# Side-chain replacements in a nanobody against a putative quinol monooxygenase

The target is a putative quinol monooxygenase from Minwuia sp., possibly a single domain of it.

Target sequence: MSVVVLLEFKCRQEAYDGLKQTMSAILPDTAKFAGCEQIHAAADDENHSIVLYEVWDAVASQQKYIGWRQETGLMETLGPALREPPAVRTMNVLSF

Starting nanobody, numbered sequentially rather than by an antibody scheme: EVQLVESGGGLVQAGGSLRLSCVASGIDLSLTYIAWYRQPPGNERDWVATIHRDKVKLADSVKGRFTVSRDNAKNTLYLQMNSLEPEDTATYYCWDYRHMIWGQGTLVTVSS

A model of the two together, with the target as the first chain:
């Protein structure tokens, strides 16, 4: 059953433009990852925050994706840029 | 279940040292990205250090004073803090990228 994963990256002010550039560079590959059905990104410039709305075919697919990103070294860039660890919520798709 | 437990905080005078521990269960610390963050009173959290495999990176503000090590047999990450300054006063958290969790933190207070 498809799931929604909502991610919020609360970024330090001085790192925010760089984080937006990083997200633009990596998210096309996220969209192609096995099990990713949709991905949308929103920038909240006032709060230096980026929100990702992701739809995955299963939680396990998203967890495999996160493991892959860990191995590619993304967190060496992302960790120093963030004010806190990313917030995550996993929810069911609501059909309409 | 993945769990991280921080400990080792306390009150220390400026110039002193403390060693913080982050004990992990449910994950293998040698295989994951683990970070130390801190939250000074009344301020936002700030990145302190990262270890992934054998690569360690430290924030400029703590370079030369803090070191990171890992004991794989105990599945424990350490933050050795030397030459502590009042500005190092904060609650310190360890954080696991893979499962996006951290514990309740451990308070470090550096008095002048």
């Amino acid at each position: 059953m498809s799931v929604v994963v909502l991610l919020e990256f609360k970024c330090r002010q001085e790192a925010y433009d760089g984080l937006k550039q990083t997200m633009s560079a990596i998210l096309p590959d996220t969209a192609k990852f096995a099990g990713c059905e949709q991905i949308h990104a929103a920038a909240d410039d006032e709060n230096h925050s980026i929100v990702l709305y992701e739809v995955w075919d299963a939680v396990a697919s998203q967890q495999k994706y996160i493991g892959w990103r860990q191995e590619t070294g993304l967190m060496e860039t992302l960790g120093p840029a963030l004010r806190e660890p990313p917030a995550v919520r996993t929810m069911n798709v609501l059909s309409f | 279940e993945v769990q991280l437990v921080e400990s080792g905080g306390g009150l220390v005078q400026a110039g002193g040292s403390l060693r913080l521990s982050c004990v992990a269960s449910g994950i293998d610390l040698s295989l994951t990205y683990i970070a130390w963050y801190r939250q000074p009173p009344g301020n936002e959290r700030d990145w302190v250090a990262t270890i992934h495999r054998d690569k360690v990176k430290l924030a400029d503000s703590v370079k030369g004073r803090f070191t990171v090590s890992r004991d794989n047999a105990k599945n424990t990450l350490y933050l050795q803090m030397n030459s502590l300054e009042p500005e190092d006063t904060a609650t310190y958290y360890c954080w696991d990228y893979r499962h996006m969790i951290w514990g309740q933190g451990t308070l470090v207070t550096v008095s002048s």

All structures and binding changes here come from a computational model's assessment of each variant, and none is measured.

## The binder's CDR1 and the base of CDR3

The first mutant carries T32L in CDR1, and its predicted effect is negative. A small side chain with a hydroxyl gives way to a larger, purely hydrophobic one. The starting design cannot be placed reliably on the target, and neither can this mutant, so no particular contact can be blamed.

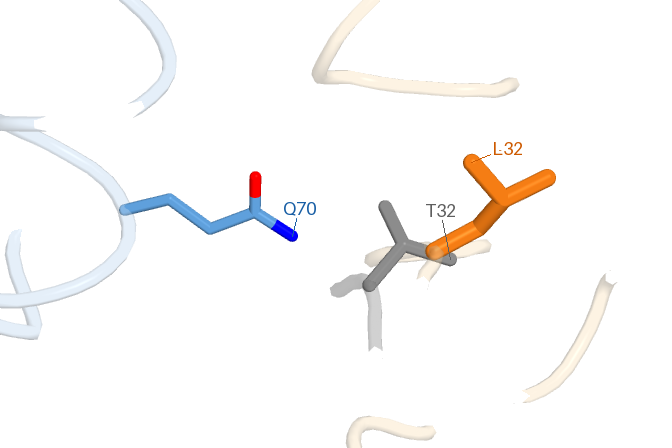
T32L with target Gln70, showing the old side chain in gray, the new one in orange and the target in blue. Dashes in these pictures mark polar contacts in a single prediction; a bond that most other predictions lack is treated as absent in the text.

Next door, Y33R is expected to reduce affinity relative to the start. It exchanges an aromatic ring for a long, flexible, positively charged side chain. The binding geometry stays uncertain, leaving the cause open.

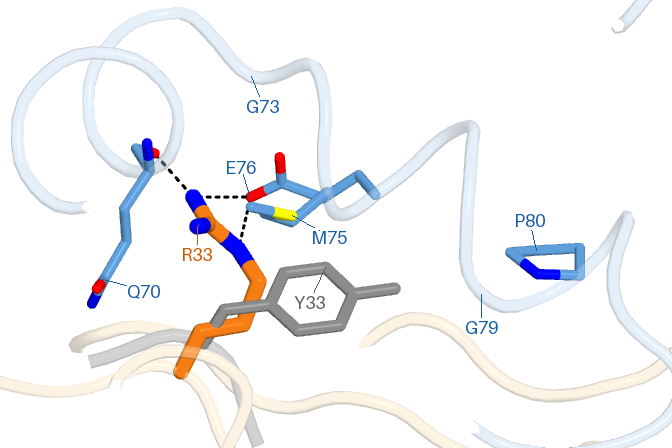
Y33R with target residues including Gln70, Met75 and Glu76.

Y33E puts the opposite charge at the same site, and the predicted effect is also negative. Since both charges fare worse than tyrosine, position 33 may prefer an uncharged residue, though that is a weak inference without a dependable pose.

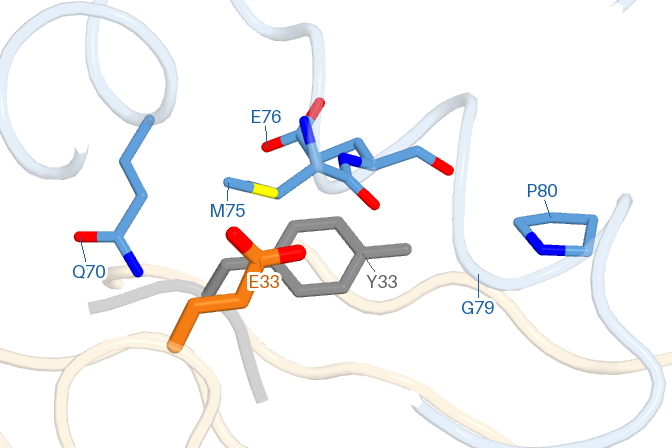
Y33E with target Gln70, Met75, Glu76, Gly79 and Pro80.

At the base of CDR3, W95F lowers the expected affinity. Phenylalanine is still aromatic, but it offers less surface and lacks the indole NH. The modelled complex is too uncertain to show whether either difference matters.

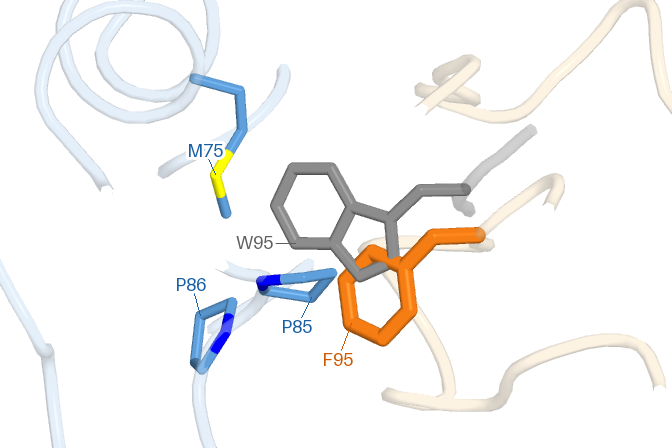
W95F with target Met75, Pro85 and Pro86.

## CDR2 and its CDR1 neighbors

In CDR2, K57Y has a negative predicted effect. Trading the lysine's charge for a bulky phenol ring does not give the nanobody a well-defined position on the target, and the starting design remains the running best.

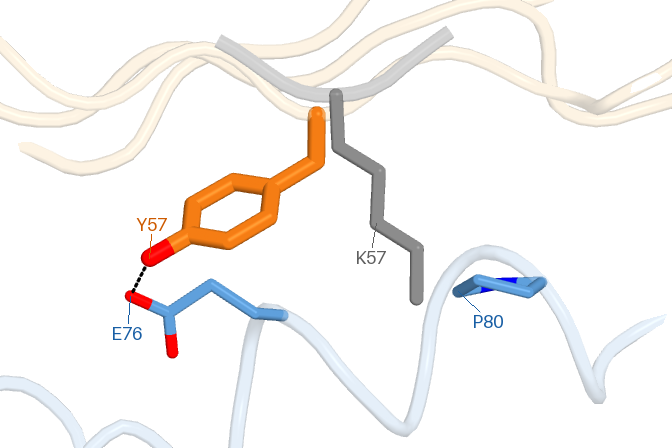
K57Y with target Glu76 and Pro80.

R53N, in the same loop, is expected to weaken binding. Asparagine can form hydrogen bonds, but it has neither the reach nor the charge of arginine. Again there are no trustworthy contacts to compare.

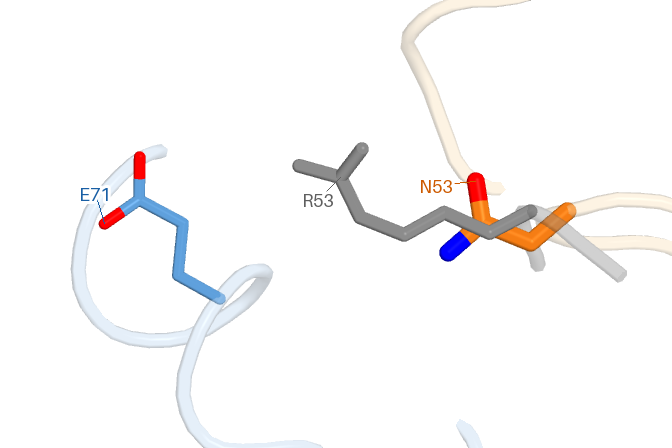
R53N with target Glu71.

The next mutant combines L31V, T32R and R53N, and the predicted effect is negative. In effect it moves an arginine from CDR2 to CDR1 while shortening a hydrophobic side chain. The placement is still unresolved, and the result cannot be divided among the replacements.

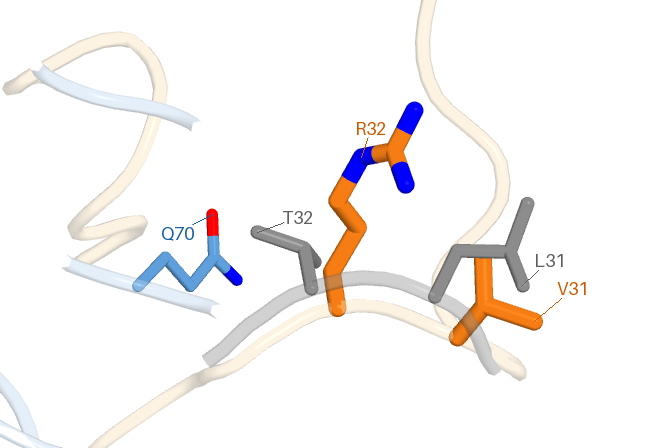
T32R and L31V with target Gln70.

Back at position 57, K57Q is expected to enhance affinity, and it becomes the running best. The nanobody now adopts a credible pose, in which Gln57 rests against target Glu76, a helix residue, and hydrogen-bonds to its backbone. Removing the charge seems insufficient as an explanation, because tyrosine removes it too. More likely, glutamine's slim, flexible amide has a suitable length and shape to reach that backbone.

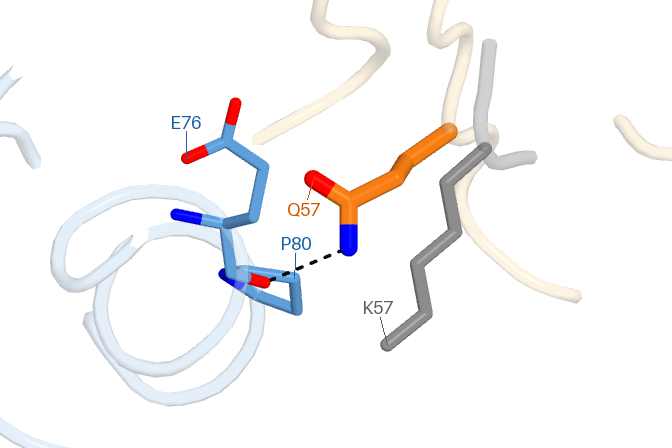
K57Q with target Glu76 and Pro80.

## The helical face around target Gln70 and Glu76

With Gln57 carried forward, K55R leaves the predicted affinity about the same. Binder Lys55 only grazes target Glu76, whereas Arg55 forms a salt bridge with it. Pairing charges means partly stripping them of water, which may be why the new bridge brings no clear gain. The running best keeps its lysine.

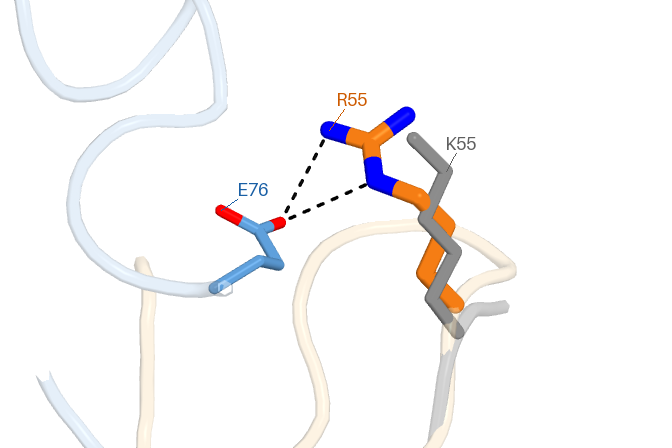
K55R with target Glu76.

Together, T32M, Y97W and R98L are expected to reduce affinity, so none is kept. Binder Thr32 hydrogen-bonds to target Gln70, which Met32 hardly reaches. In CDR3, Tyr97 hydrogen-bonds to the backbone of target Ile66 and lies against Ile66, Gln70 and Met75. Trp97 gives up that bond and sits on target Met75, Leu78, Leu82 and Pro86.

Binder Arg98 contacts target Gly67, while Leu98 meets Gln63 and Ile66 instead. Elsewhere, binder Trp95 loses its contact with target Met75. The new hydrophobic packing apparently fails to repay the lost interactions, although no single replacement can be held responsible.

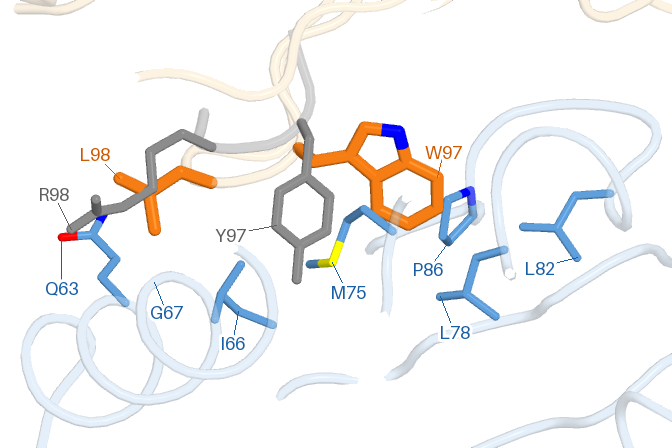
Y97W and R98L with target residues including Gln63, Ile66, Met75, Leu78 and Pro86.

For R53V the predicted effect is negative. Binder Arg53 forms a salt bridge with target Glu71, while the short valine makes no lasting contact with the target. Its neighbors adjust as well. The backbones of binder Leu31 and Tyr33 lose their hydrogen bonds to target Gln70, and Tyr33 bonds to the backbone of Gln70 in place of that of Met75.

Binder Lys55 gains a salt bridge with target Glu76 and binder Arg98 gains packing against Gln70, but these do not make up the difference. As asparagine also fares worse here, position 53 probably needs both length and positive charge.

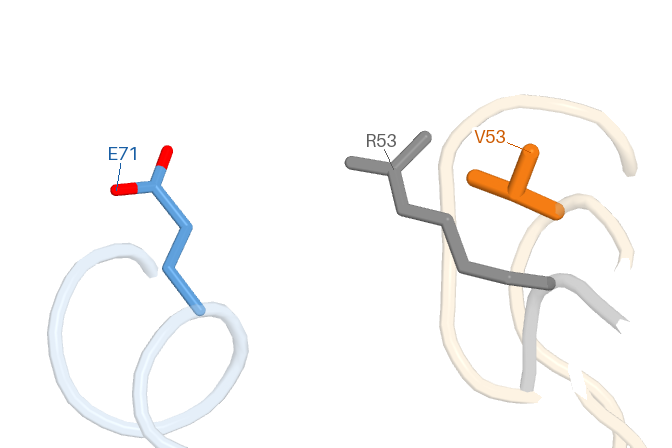
R53V with target Glu71.

Y33V, H52N and Y97L change all three CDRs at once, and their combined predicted effect is positive. All are carried into the new running best. Binder Tyr33 lies against target Gln70, Met75 and Glu76, with hydrogen bonds from its own backbone to Gln70 and from its side chain to the Met75 backbone. Val33 keeps just the packing on Gln70 and Met75.

Binder His52 contacts target Gln70, Glu71 and Glu76 and hydrogen-bonds to Glu76. Asn52 retains the Glu76 interactions and adds hydrogen bonds to both the side chain and backbone of Gln70, as suits an amide that can donate and accept. Leu97 abandons the tyrosine's bond to the target Ile66 backbone and only brushes Met75, Gly79 and Pro86.

Beyond the replaced sites, binder Arg98 gains a hydrogen bond to target Gln70 as Thr32 loses its own. Binder Trp95 reaches target Glu84, while framework Tyr37 leaves Glu84 and Pro85. Smaller side chains may let the loops settle better around Gln70, but this mutant alone cannot say which replacement matters most.

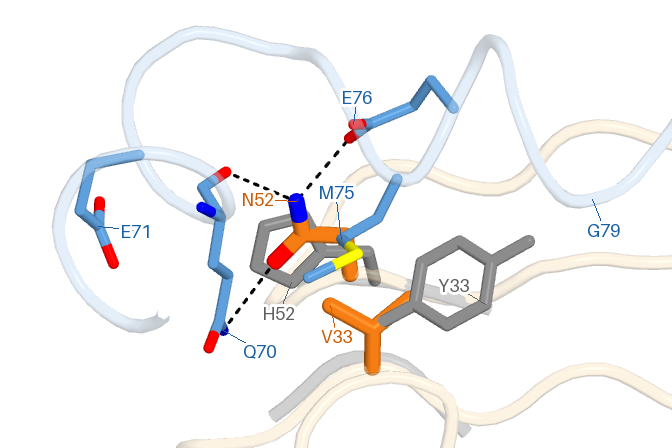
Y33V and H52N with target Gln70, Glu71, Met75, Glu76 and Gly79.

Tried on this new background, K55R is again predicted to be roughly neutral and is not kept. Where Lys55 has only marginal contact with target Glu76, Arg55 forms a salt bridge and also hydrogen-bonds to the backbone of target Gln70. In both backgrounds, then, extra polar contacts at this position do not translate into better predicted binding.

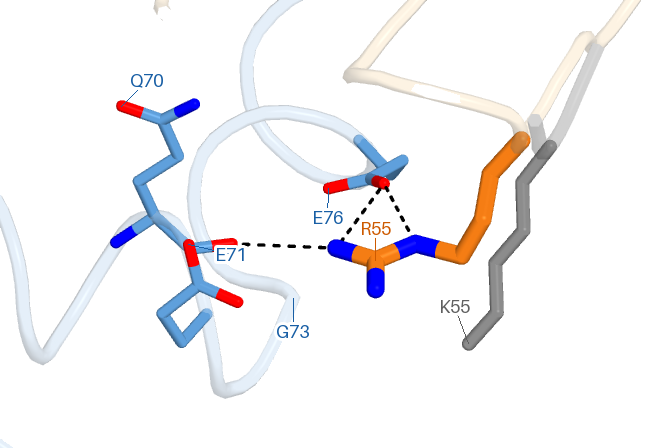
K55R with target Gln70, Glu71, Gly73 and Glu76.

## The target's Arg83 to Pro86 loop and the adjoining helix

In CDR3, M100G is expected to enhance affinity, and it joins the running best. Binder Met100 sits against target Leu7, Pro86 and Val88, whereas glycine merely skims Pro85, Pro86 and Val88. Although direct packing is lost, binder Trp95 gains contact with target Arg83, and binder Arg98 gains a hydrogen bond to the backbone of target Gln63. A plausible reading is that less bulk, or glycine's greater backbone freedom, lets the rest of CDR3 fit better.

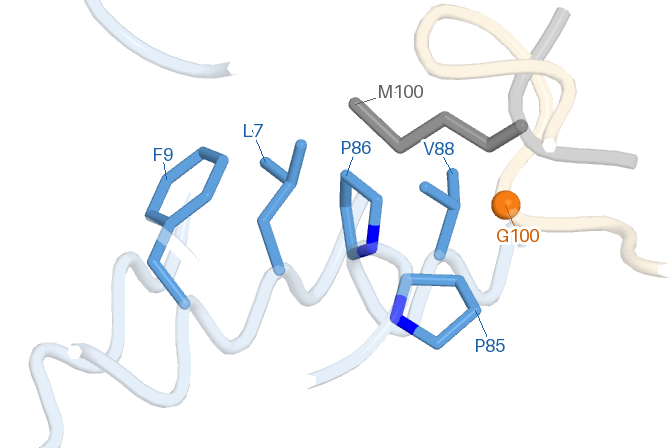
M100G with target Leu7, Phe9, Pro85, Pro86 and Val88.

V33Y restores the original CDR1 residue, and the predicted effect is strongly negative. Both side chains lie against target Gln70 and Met75, but with tyrosine the nanobody shifts on the target. Binder Tyr37 loses its hydrogen bond to the backbone of target Gly79, and binder Trp95 comes off Arg83. Binder Lys55 also loses the salt bridge that it has by now formed with target Glu76.

New framework contacts, from Tyr37 to target Glu84 and Pro85 and a salt bridge from Glu44 to target Arg83, do not compensate. This mutant isolates position 33 and shows that valine matters in the current background, probably because a large ring cannot fit without displacing other parts of the binder. Val33 stays.

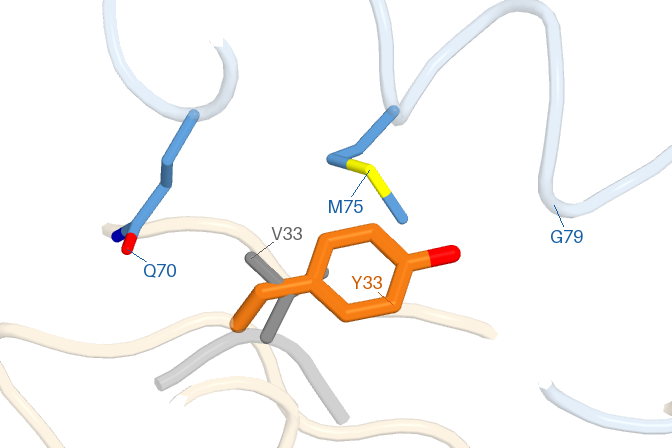
V33Y with target Gln70, Met75 and Gly79.

With G100D, the expected affinity falls sharply. Like glycine, aspartate makes only glancing contact, here with target Pro86, Ala87 and Val88, and binder Arg98 loses its bond to the Gln63 backbone. A carboxylate is likely to be costly beside such nonpolar residues. Since both methionine and aspartate fare worse than glycine and lack that Arg98 bond, the loop may also fit best with no side chain here.

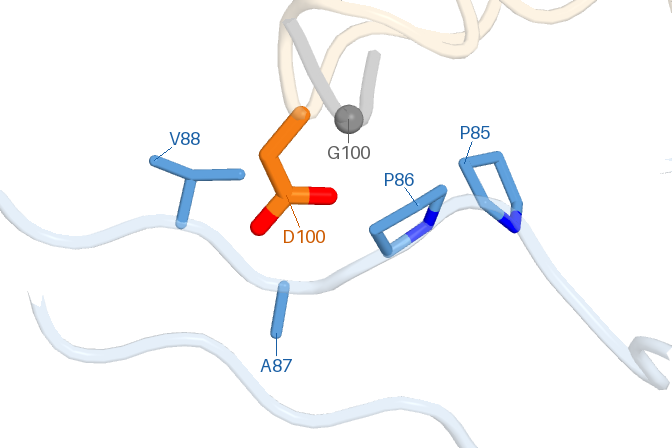
G100D with target Pro85, Pro86, Ala87 and Val88.

## The interface as a whole

The overall best design carries Y33V, H52N, K57Q, Y97L and M100G. It is predicted to bind far better than the start, and its modelled interface is confident.

Final sequence: EVQLVESGGGLVQAGGSLRLSCVASGIDLSLTVIAWYRQPPGNERDWVATINRDKVQLADSVKGRFTVSRDNAKNTLYLQMNSLEPEDTATYYCWDLRHGIWGQGTLVTVSS

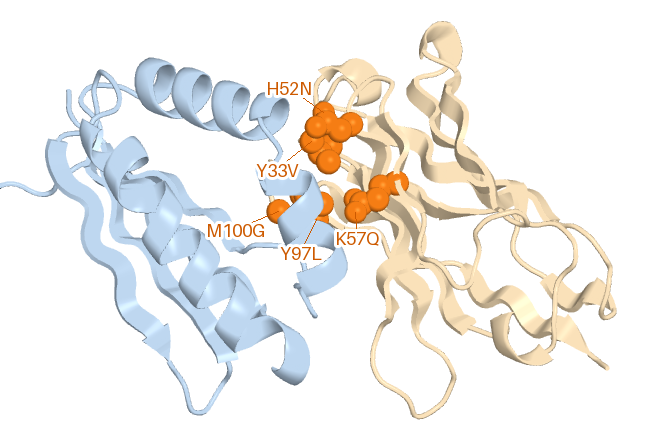
The whole final complex, with the target in pale blue, the binder in pale orange and side chains that differ from the start as orange spheres.

On the target's helical face, the predictions favor hydrogen-bonding partners around Gln70, supplied by the binder's Leu31 backbone, Asn52 and Arg98. Arg98 also bonds to target Gln63 and lies against Ile66 and Met75. For the target's acidic residues, they favor a long cation at binder position 53 opposite Glu71, and Asn52, Lys55 and Gln57 around Glu76. Arginine serves about as well as lysine at position 55.

Further along the target, binder aromatics carry the modelled interface. Tyr37 bonds to the backbone of target Gly79, Trp47 covers Gly79 and Pro80, Trp95 lies along Arg83 to Pro85, and Trp102 meets Pro85. Of these, only Trp95 is tested, and it is preferred to phenylalanine in the starting design.

The predictions also favor leaving room, with a compact hydrophobic residue at binder position 33 and glycine at 100. They argue against a large ring or a charge at 33, methionine or aspartate at 100, a short neutral residue at 53, and lysine or tyrosine at 57.